Designing a minibinder for the bleomycin resistance protein

The target is the bacterial bleomycin resistance protein.

Target sequence: MEKLIEAVIPVLMSRDVAASLAFYEKLGFVEVFRDQADSPRYAAVARDGLELQLQWQDPSHWDHVLDRPVYRFYVSDVERAYAEFLRTGAIPASGSGPWCRPGDTPWGTREFHVRDPDGNGLQFYRAV

Starting binder sequence: MMTLREVKKELVKIFKESNGDMTWEELEEEMKKLLKENGIDSLEELREMYDLIENIKYFGKDGR

Structure prediction before any mutation:
């Protein structure tokens, strides 16, 4: 059966797209395109057949604690993903809360949580 | 009785009134109290509240 919808590509808001590109490289993503070489305002990165896009947004429109989005990444091995991101420098040396390192959740998963430079929540998890 | 959205706003208000001086554990305790007082008990709502605590800790030092 032919798929009508072949993918969903989230567009994450970024205050500084070049800085975001550098951060997602630490998560093993590879740049697919950027709209311009200097001071890009739109870009895409990909890893493991999945794509994310980054769109510049005015900081005055972005800084709302109540409504900051989270993105959930279903991974094959939570500990292995954590070790990779710790090694690449995407995870700070210290953090707070139970999921700054891999931990079990009340909702039946094992997870760790990362923030990109704009405060987008990236949650790497697997069902247990 | 408050909605989940109103509970979220109340937790942020409590954090701001503490002048940003609440640990993750203190925020978690206050969250649990608010959820119980307002009869909020689903796992989906609990996850949303933990996401909020992480936002509070991330943004709170910058005052944004």
């Amino acid at each position: 059966m032919e798929k009508l919808i072949e993918a969903v590509i989230p567009v994450l808001m970024s205050r500084d797209v070049a800085a975001s590109l550098a951060f997602y490289e630490k998560l093993g993503f590879v740049e697919v395109f950027r709209d311009q070489a200097d001071s890009p305002r739109y870009a895409a990165v990909a890893r493991d057949g999945l794509e994310l896009q980054l769109q510049w947004q005015d900081p005055s429109h972005w800084d709302h604690v109540l409504d900051r989005p989270v993105y959930r990444f279903y991974v094959s091995d939570v500990e292995r993903a954590y070790a990779e991101f710790l090694r690449t420098g995407a995870i700070p040396a210290s953090g707070s809360g139970p999921w700054c390192r891999p931990g079990d959740t009340p909702w039946g998963t094992r997870e760790f949580h990362v923030r990109d430079p704009d405060g987008n929540g990236l949650q790497f998890y697997r069902a247990v | 009785m408050m909605t989940l959205r109103e509970v979220k706003k109340e937790l942020v208000k409590i954090f701001k009134e503490s002048n940003g001086d609440m640990t993750w554990e203190e925020l978690e305790e206050e969250m649990k109290k608010l959820l119980k007082e307002n009869g909020i008990d689903s796992l989906e709502e609990l996850r949303e509240m933990y996401d909020l605590i992480e936002n509070i800790k991330y943004f709170g030092k910058d005052g944004r």

All structures and effects on binding described here are computed predictions, and none comes from a laboratory test.

Relative to the starting binder, our first working design, would R47K/Y50S be expected to raise or lower binding?

Prediction: Lower it, most likely. In the binder's third helix, R47 lies against target W107, close to the like charge of target R72, while Y50 rests on target W99 and W107. The edited binder cannot be placed with confidence and is dropped. Serine offers little surface to tryptophans, a plausible cause, though the lysine may also contribute.

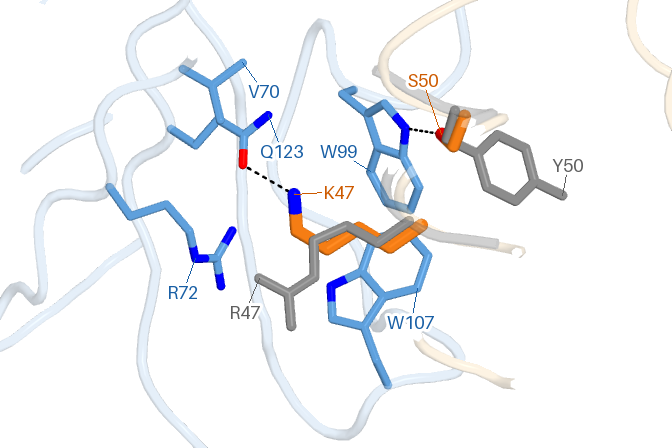
R47K/Y50S near target V70, R72, W99, W107 and Q123, with old side chains gray, new ones orange and target residues blue. Dashes in these pictures mark polar contacts in a single prediction; the text goes by what most predictions agree on, which may be fewer bonds.

What does K9Y/L43M do to binding?

Prediction: Nothing notable; modelled binding holds steady. Binder position 9, in the first helix, meets target L66 as either lysine or tyrosine. In the third helix, methionine takes over leucine's hydrophobic contact with target P106. Both replacements seem to do the old job, and the working design stays as it is.

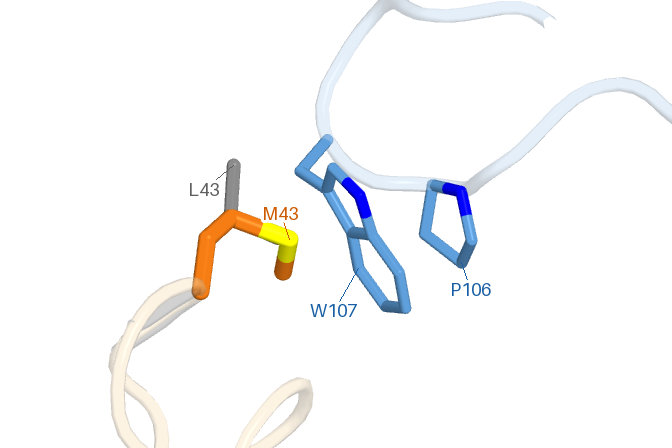
L43M beside target P106 and W107.

Does the D62Q design gain or lose affinity compared with the working design?

Prediction: Neither; computed affinity is conserved. Position 62, at the end of the binder's third helix, has no lasting contact with the target as aspartate or glutamine. Binder L52 picks up a contact with target V65 without evident benefit, and the edit is set aside.

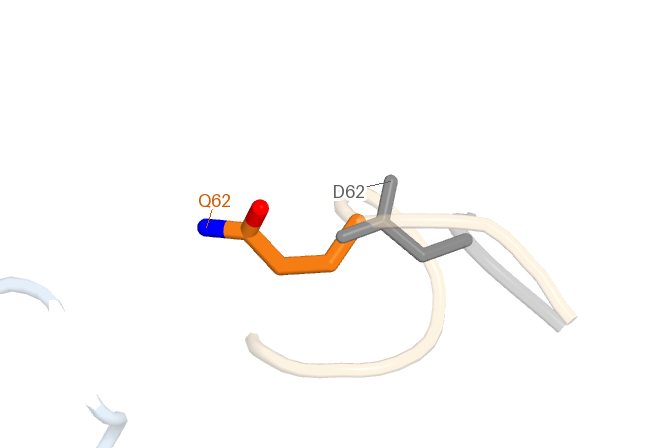
D62Q, with no target residue near enough to draw.

F59L: keep or toss, binding-wise?

Prediction: Either, as predicted binding is unaffected. In the third helix, binder F59 touches target V65, R68 and G119, whereas the smaller leucine retains only V65. New contacts from binder D51 and N55 to target R115 may make up the difference. The working design keeps F59.

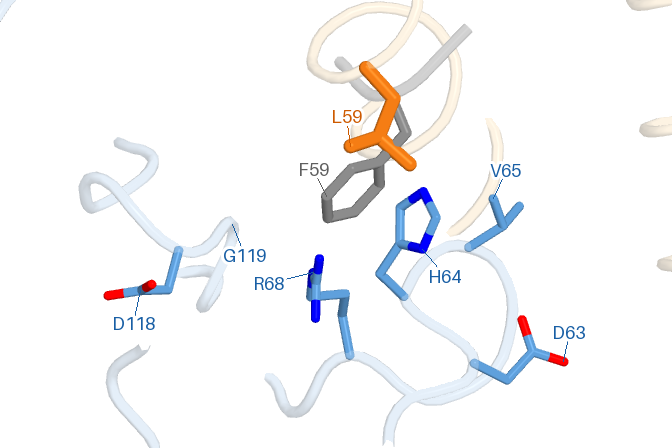
F59L among target H64, V65, R68 and G119.

Claim: the R47Q/Y58L design is predicted to bind better than the working design. Agree or disagree?

Prediction: Disagree; it is expected to bind far worse. Binder Y58, in the third helix, lies against target R115 and G119 and hydrogen-bonds to the backbone of target D116. Leucine has neither the ring nor the hydroxyl, and glutamine at 47 may cover target W107 less well than arginine. No reliable binding arrangement emerges, and both edits are discarded.

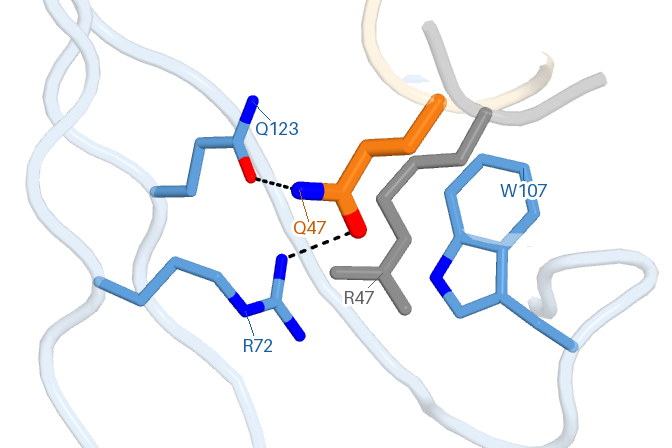
R47Q near target R72, W107 and Q123.

So if we introduce E29V/Y58W/D62Q, does binding go down?

Prediction: No, predicted binding goes up, and this becomes the working design. Binder W58 keeps the contacts with target R115 and G119 but gives up the hydrogen bond to target D116. Binder Q62 grazes target R15 and P117, and binder L52 gains target V65. Position 29, in the second helix, makes no stable contact before or after. A broader ring against arginine is an appealing explanation, especially as D62Q alone changes little, but Y58W is not tested by itself.

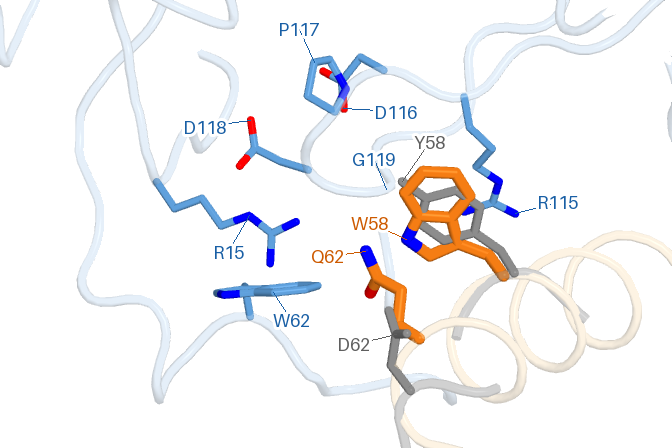
Y58W/D62Q near target R15, R115, D116, P117 and G119.

Relative to the new working design, would V12G/R47Q be expected to raise or lower binding?

Prediction: Lower it sharply, most likely. Binder V12 only brushes target V65 and L66, but glycine could destabilize the first helix, where it sits. R47Q again removes the arginine that lies on target W107. With no dependable model of the complex, these effects cannot be separated, and neither edit is kept.

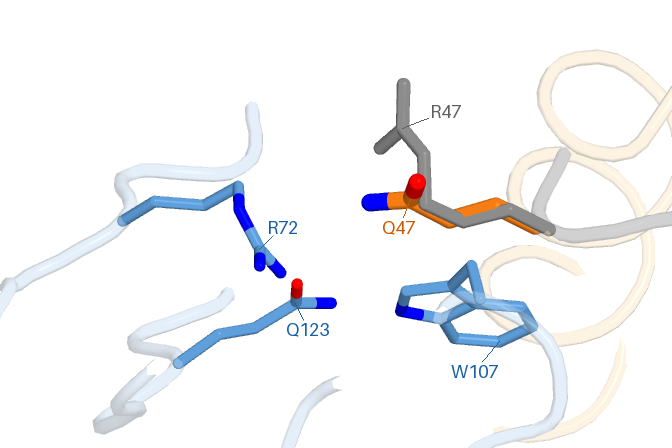
R47Q alongside target R72, W107 and Q123.

What does R5L/K8P/L43E do to binding?

Prediction: It greatly weakens modelled binding, leaving the binder's placement uncertain. Leucine cannot reproduce the salt bridge from binder R5 to target D67. Binder K8 has only a light contact with target L66, but proline there may distort the first helix. L43E puts a charge where leucine met the nonpolar ring of target P106. Any of these could hurt, and all are dropped.

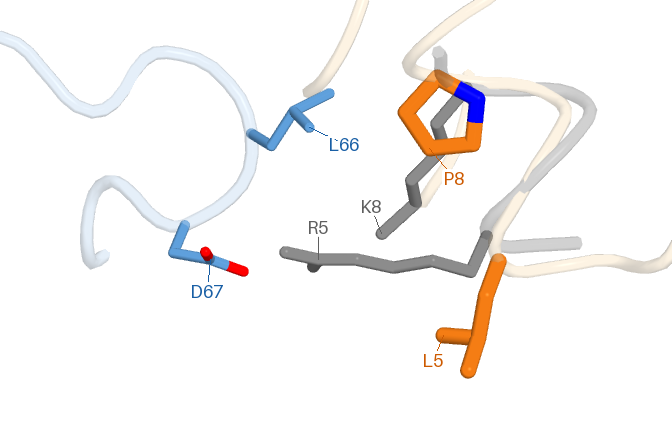
R5L/K8P near target L66 and D67, with the variant laid onto the earlier design's pose.

Does the E54Q/W58Y design gain or lose affinity compared with the working design?

Prediction: It loses computed affinity and is rejected. In the third helix, binder Q54 preserves glutamate's hydrogen bond to target H113 and adds one to the backbone of target P98. Binder Y58 recovers its bond to target D116. Elsewhere, binder Y50 gains target P98 while binder W24 loses target S96. These contacts do not explain the decline, although the lost charge or smaller ring might.

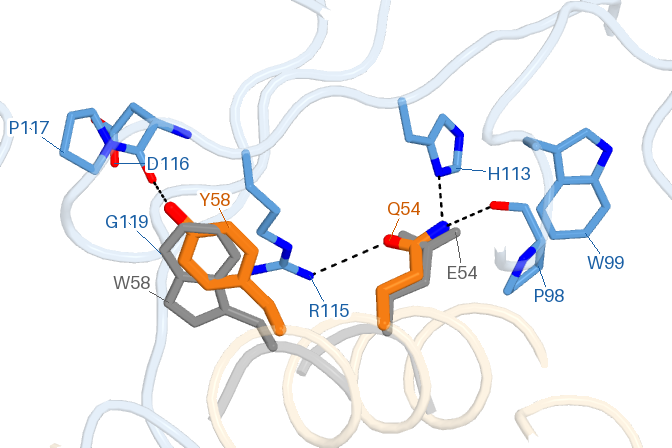
E54Q/W58Y near target P98, H113, R115, D116 and G119.

L43A/E54D: keep or toss, binding-wise?

Prediction: Toss; predicted binding worsens greatly, and no trustworthy complex forms. Both edits shorten a binder side chain. Alanine may fall short of target P106, and aspartate, despite keeping the charge, may not reach target H113 as glutamate does.

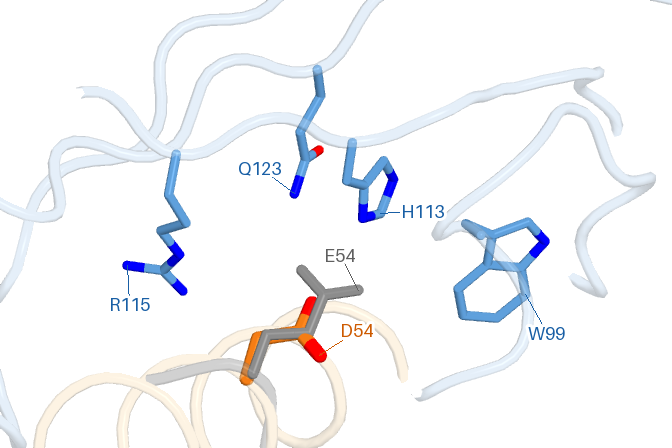
E54D near target W99, H113, R115 and Q123.

Claim: the Y50I/W58Q design is predicted to bind better than the working design. Agree or disagree?

Prediction: Disagree; it is expected to bind far worse. The binder gives up both the ring facing target W99 and W107 and the ring facing target R115 and G119, and its position becomes uncertain. Branched isoleucine and polar glutamine are presumably poor substitutes for these flat surfaces, so Y50 and W58 stay.

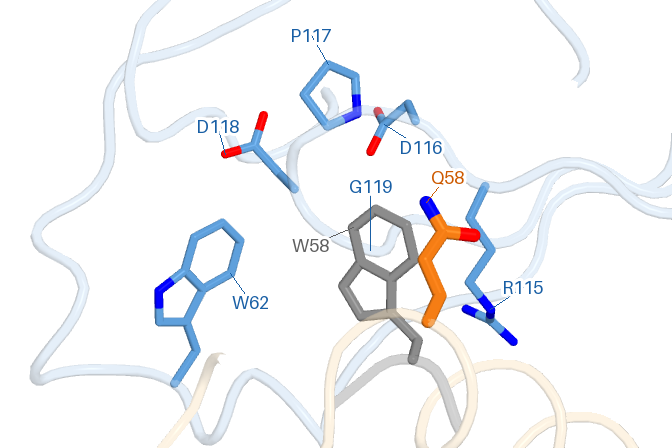
W58Q near target R115, D116, P117, D118 and G119.

So if we introduce R5Y, does binding go down?

Prediction: No, modelled binding holds steady. Binder R5 rests on target L66 and pairs with target D67, while tyrosine merely skims L66. Binder K9 also loses its contact with that leucine. These first-helix interactions therefore appear dispensable here, but with nothing gained, R5 remains.

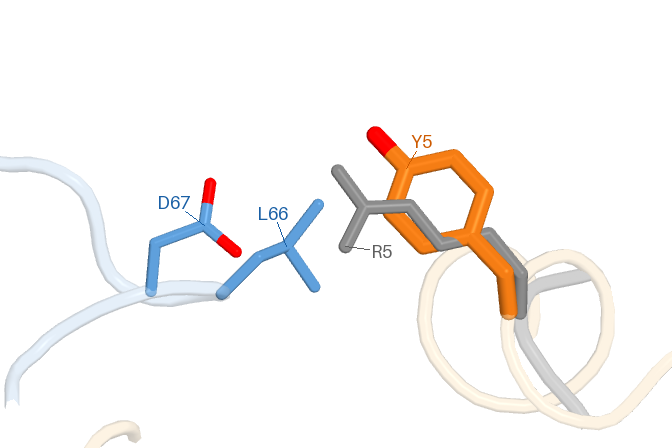
R5Y beside target L66 and D67.

Relative to the working design, would K57L be expected to raise or lower binding?

Prediction: Raise it, most likely, and L57 joins the working design. Either side chain at this third-helix position makes only glancing contact with target S96, and binder W24 loses its own contact with that serine. The contacts offer no explanation; leucine may help by stabilizing the binder's helix.

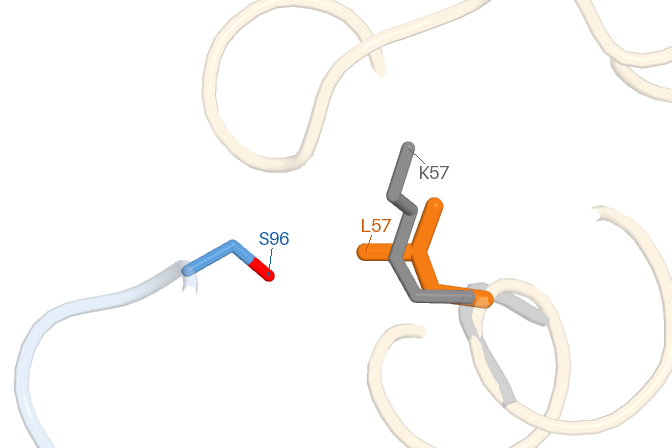
K57L beside target S96.

What does E26D do to binding?

Prediction: Nothing notable; computed binding stays level. This second-helix position keeps its negative charge and has no persistent target contact in either form. Binder W58 gains a contact with target D118, but the edit is not carried forward.

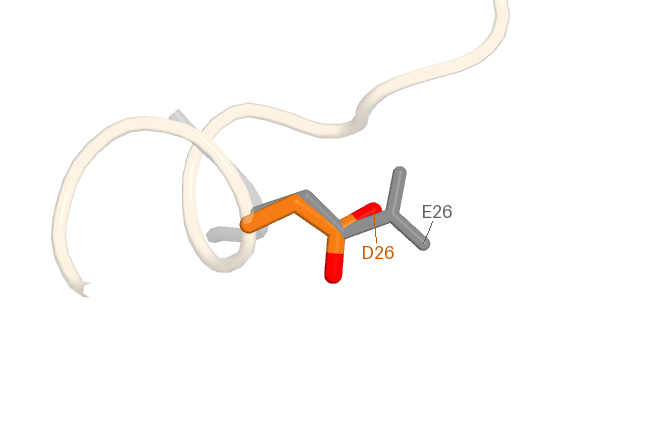
E26D, with no target residue close enough to show.

Does the L52T/N55D design gain or lose affinity compared with the working design?

Prediction: It gains predicted affinity and becomes the working design. In the third helix, binder N55 hydrogen-bonds to target R115 and the backbone of target V65. Aspartate instead forms a salt bridge with R115 and hydrogen-bonds to the backbone of target D67 and R68, a setting that should suit a carboxylate. Binder L52 lies against target V65 and L66, whereas the smaller threonine only grazes L66.

Nearby contacts shift too. Binder K8 and V12 now meet target L66 in place of binder K9, and K8 pairs with target D67. Binder L46 and F59 lose target P106 and R68, respectively. The charge pairing at 55 is a plausible source of the gain, though the two edits are not tested separately.

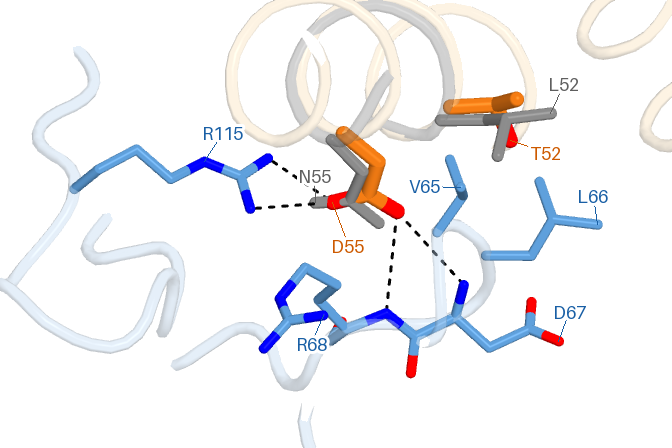
L52T/N55D near target V65, L66, D67, R68 and R115.

W24F/D55N/W58Y: keep or toss, binding-wise?

Prediction: Toss; modelled binding falls steeply. In the second helix, binder F24 holds target G97 and P98 but loses S96. Binder N55 trades the salt bridge with target R115 for a hydrogen bond, and binder K8 loses its pairing with target D67. Binder Y58 gains hydrogen bonds to the backbone of target D116 and P117 but lacks tryptophan's contacts with target R68 and D118. The new bonds apparently cannot offset the combined losses.

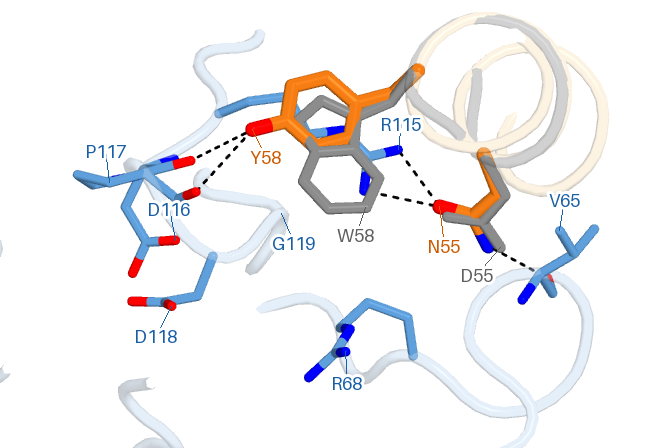
D55N/W58Y near target V65, R68, R115, D116, P117 and D118.

Claim: the E45A design is predicted to bind better than the working design. Agree or disagree?

Prediction: Disagree; expected binding is about equal. Although position 45 belongs to the binder's third helix, neither glutamate nor alanine consistently touches the target. Binder W24 loses target S96 at no apparent cost, and E45 stays.

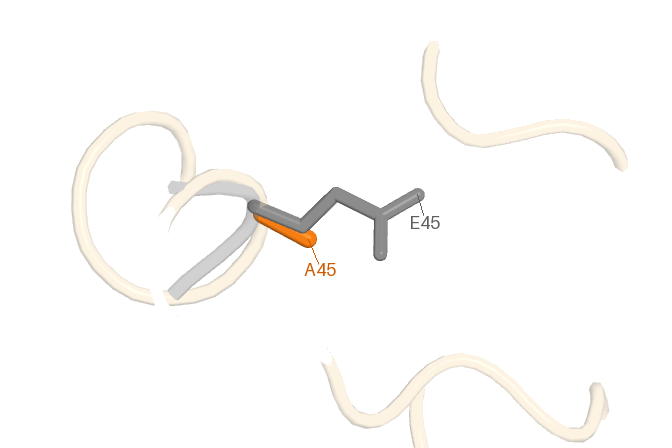
E45A, with no target residue within drawing range.

So if we introduce D55Q/W58E/F59I, does binding go down?

Prediction: Yes, predicted binding drops a long way. Binder Q55 retains a hydrogen bond to the backbone of target R68 but loses the salt bridge with target R115. Binder E58 scarcely reaches target R115 and G119, and binder I59 keeps target V65 but loses H64. A negative charge at 58 seems unable to make up for the lost aspartate and rings, and the edits are discarded.

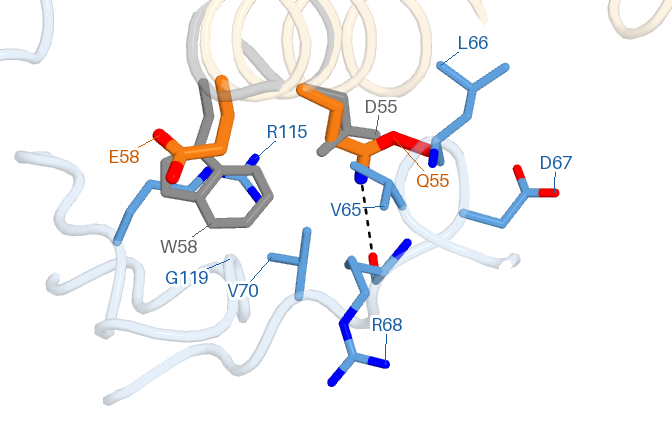
D55Q/W58E near target V65, D67, R68, R115 and G119.

The best design overall carries E29V/L52T/N55D/K57L/Y58W/D62Q. It is predicted to bind far better than the start, with a confidently modelled interface.

Final binder sequence: MMTLREVKKELVKIFKESNGDMTWEELEVEMKKLLKENGIDSLEELREMYDTIEDILWFGKQGR

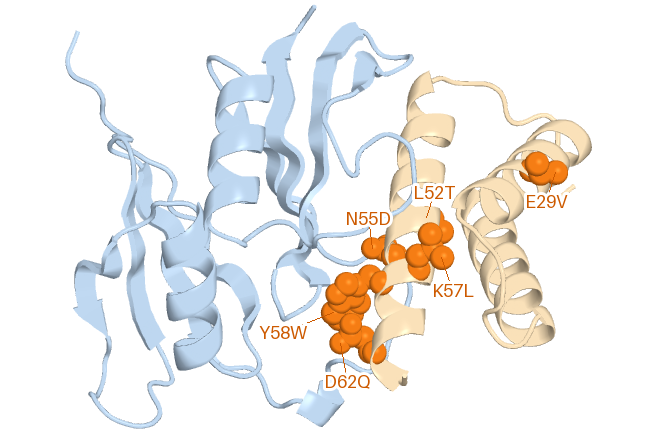
The whole final complex, with the target pale blue, the binder pale orange and side chains that differ from the start as orange spheres.

Against this target, the predictions favor an interface carried by the binder's third helix. They prefer tryptophan at 58, spread across target R68, R115, D118 and G119, and aspartate at 55, between target R115 and the backbone of D67 and R68, with threonine nearby at 52. They also favor retaining an aromatic ring at 50 against target W99 and W107, glutamate at 54 for target H113, and arginine at 47 on target W107, despite the nearby target R72. These preferences are all inferred from combined edits. Only leucine at 57 improves predicted binding as a lone edit.

Around that core, the predictions accept leucine or methionine at 43 against target P106, and phenylalanine or leucine at 59 against target V65. Binder W24 covers the target's S96 to P98 loop, binder D51 hydrogen-bonds to target Q123, and binder K8 and V12 meet the target's L66 loop, though their separate contributions are untested. Binder positions 5, 9, 26, 45 and 62 tolerate at least one substitution. The predictions argue against removing the rings at 50 and 58, shortening or neutralizing the acid at 54, neutralizing 55, replacing R47, putting a tiny or charged residue at 43, and placing glycine or proline within the first helix.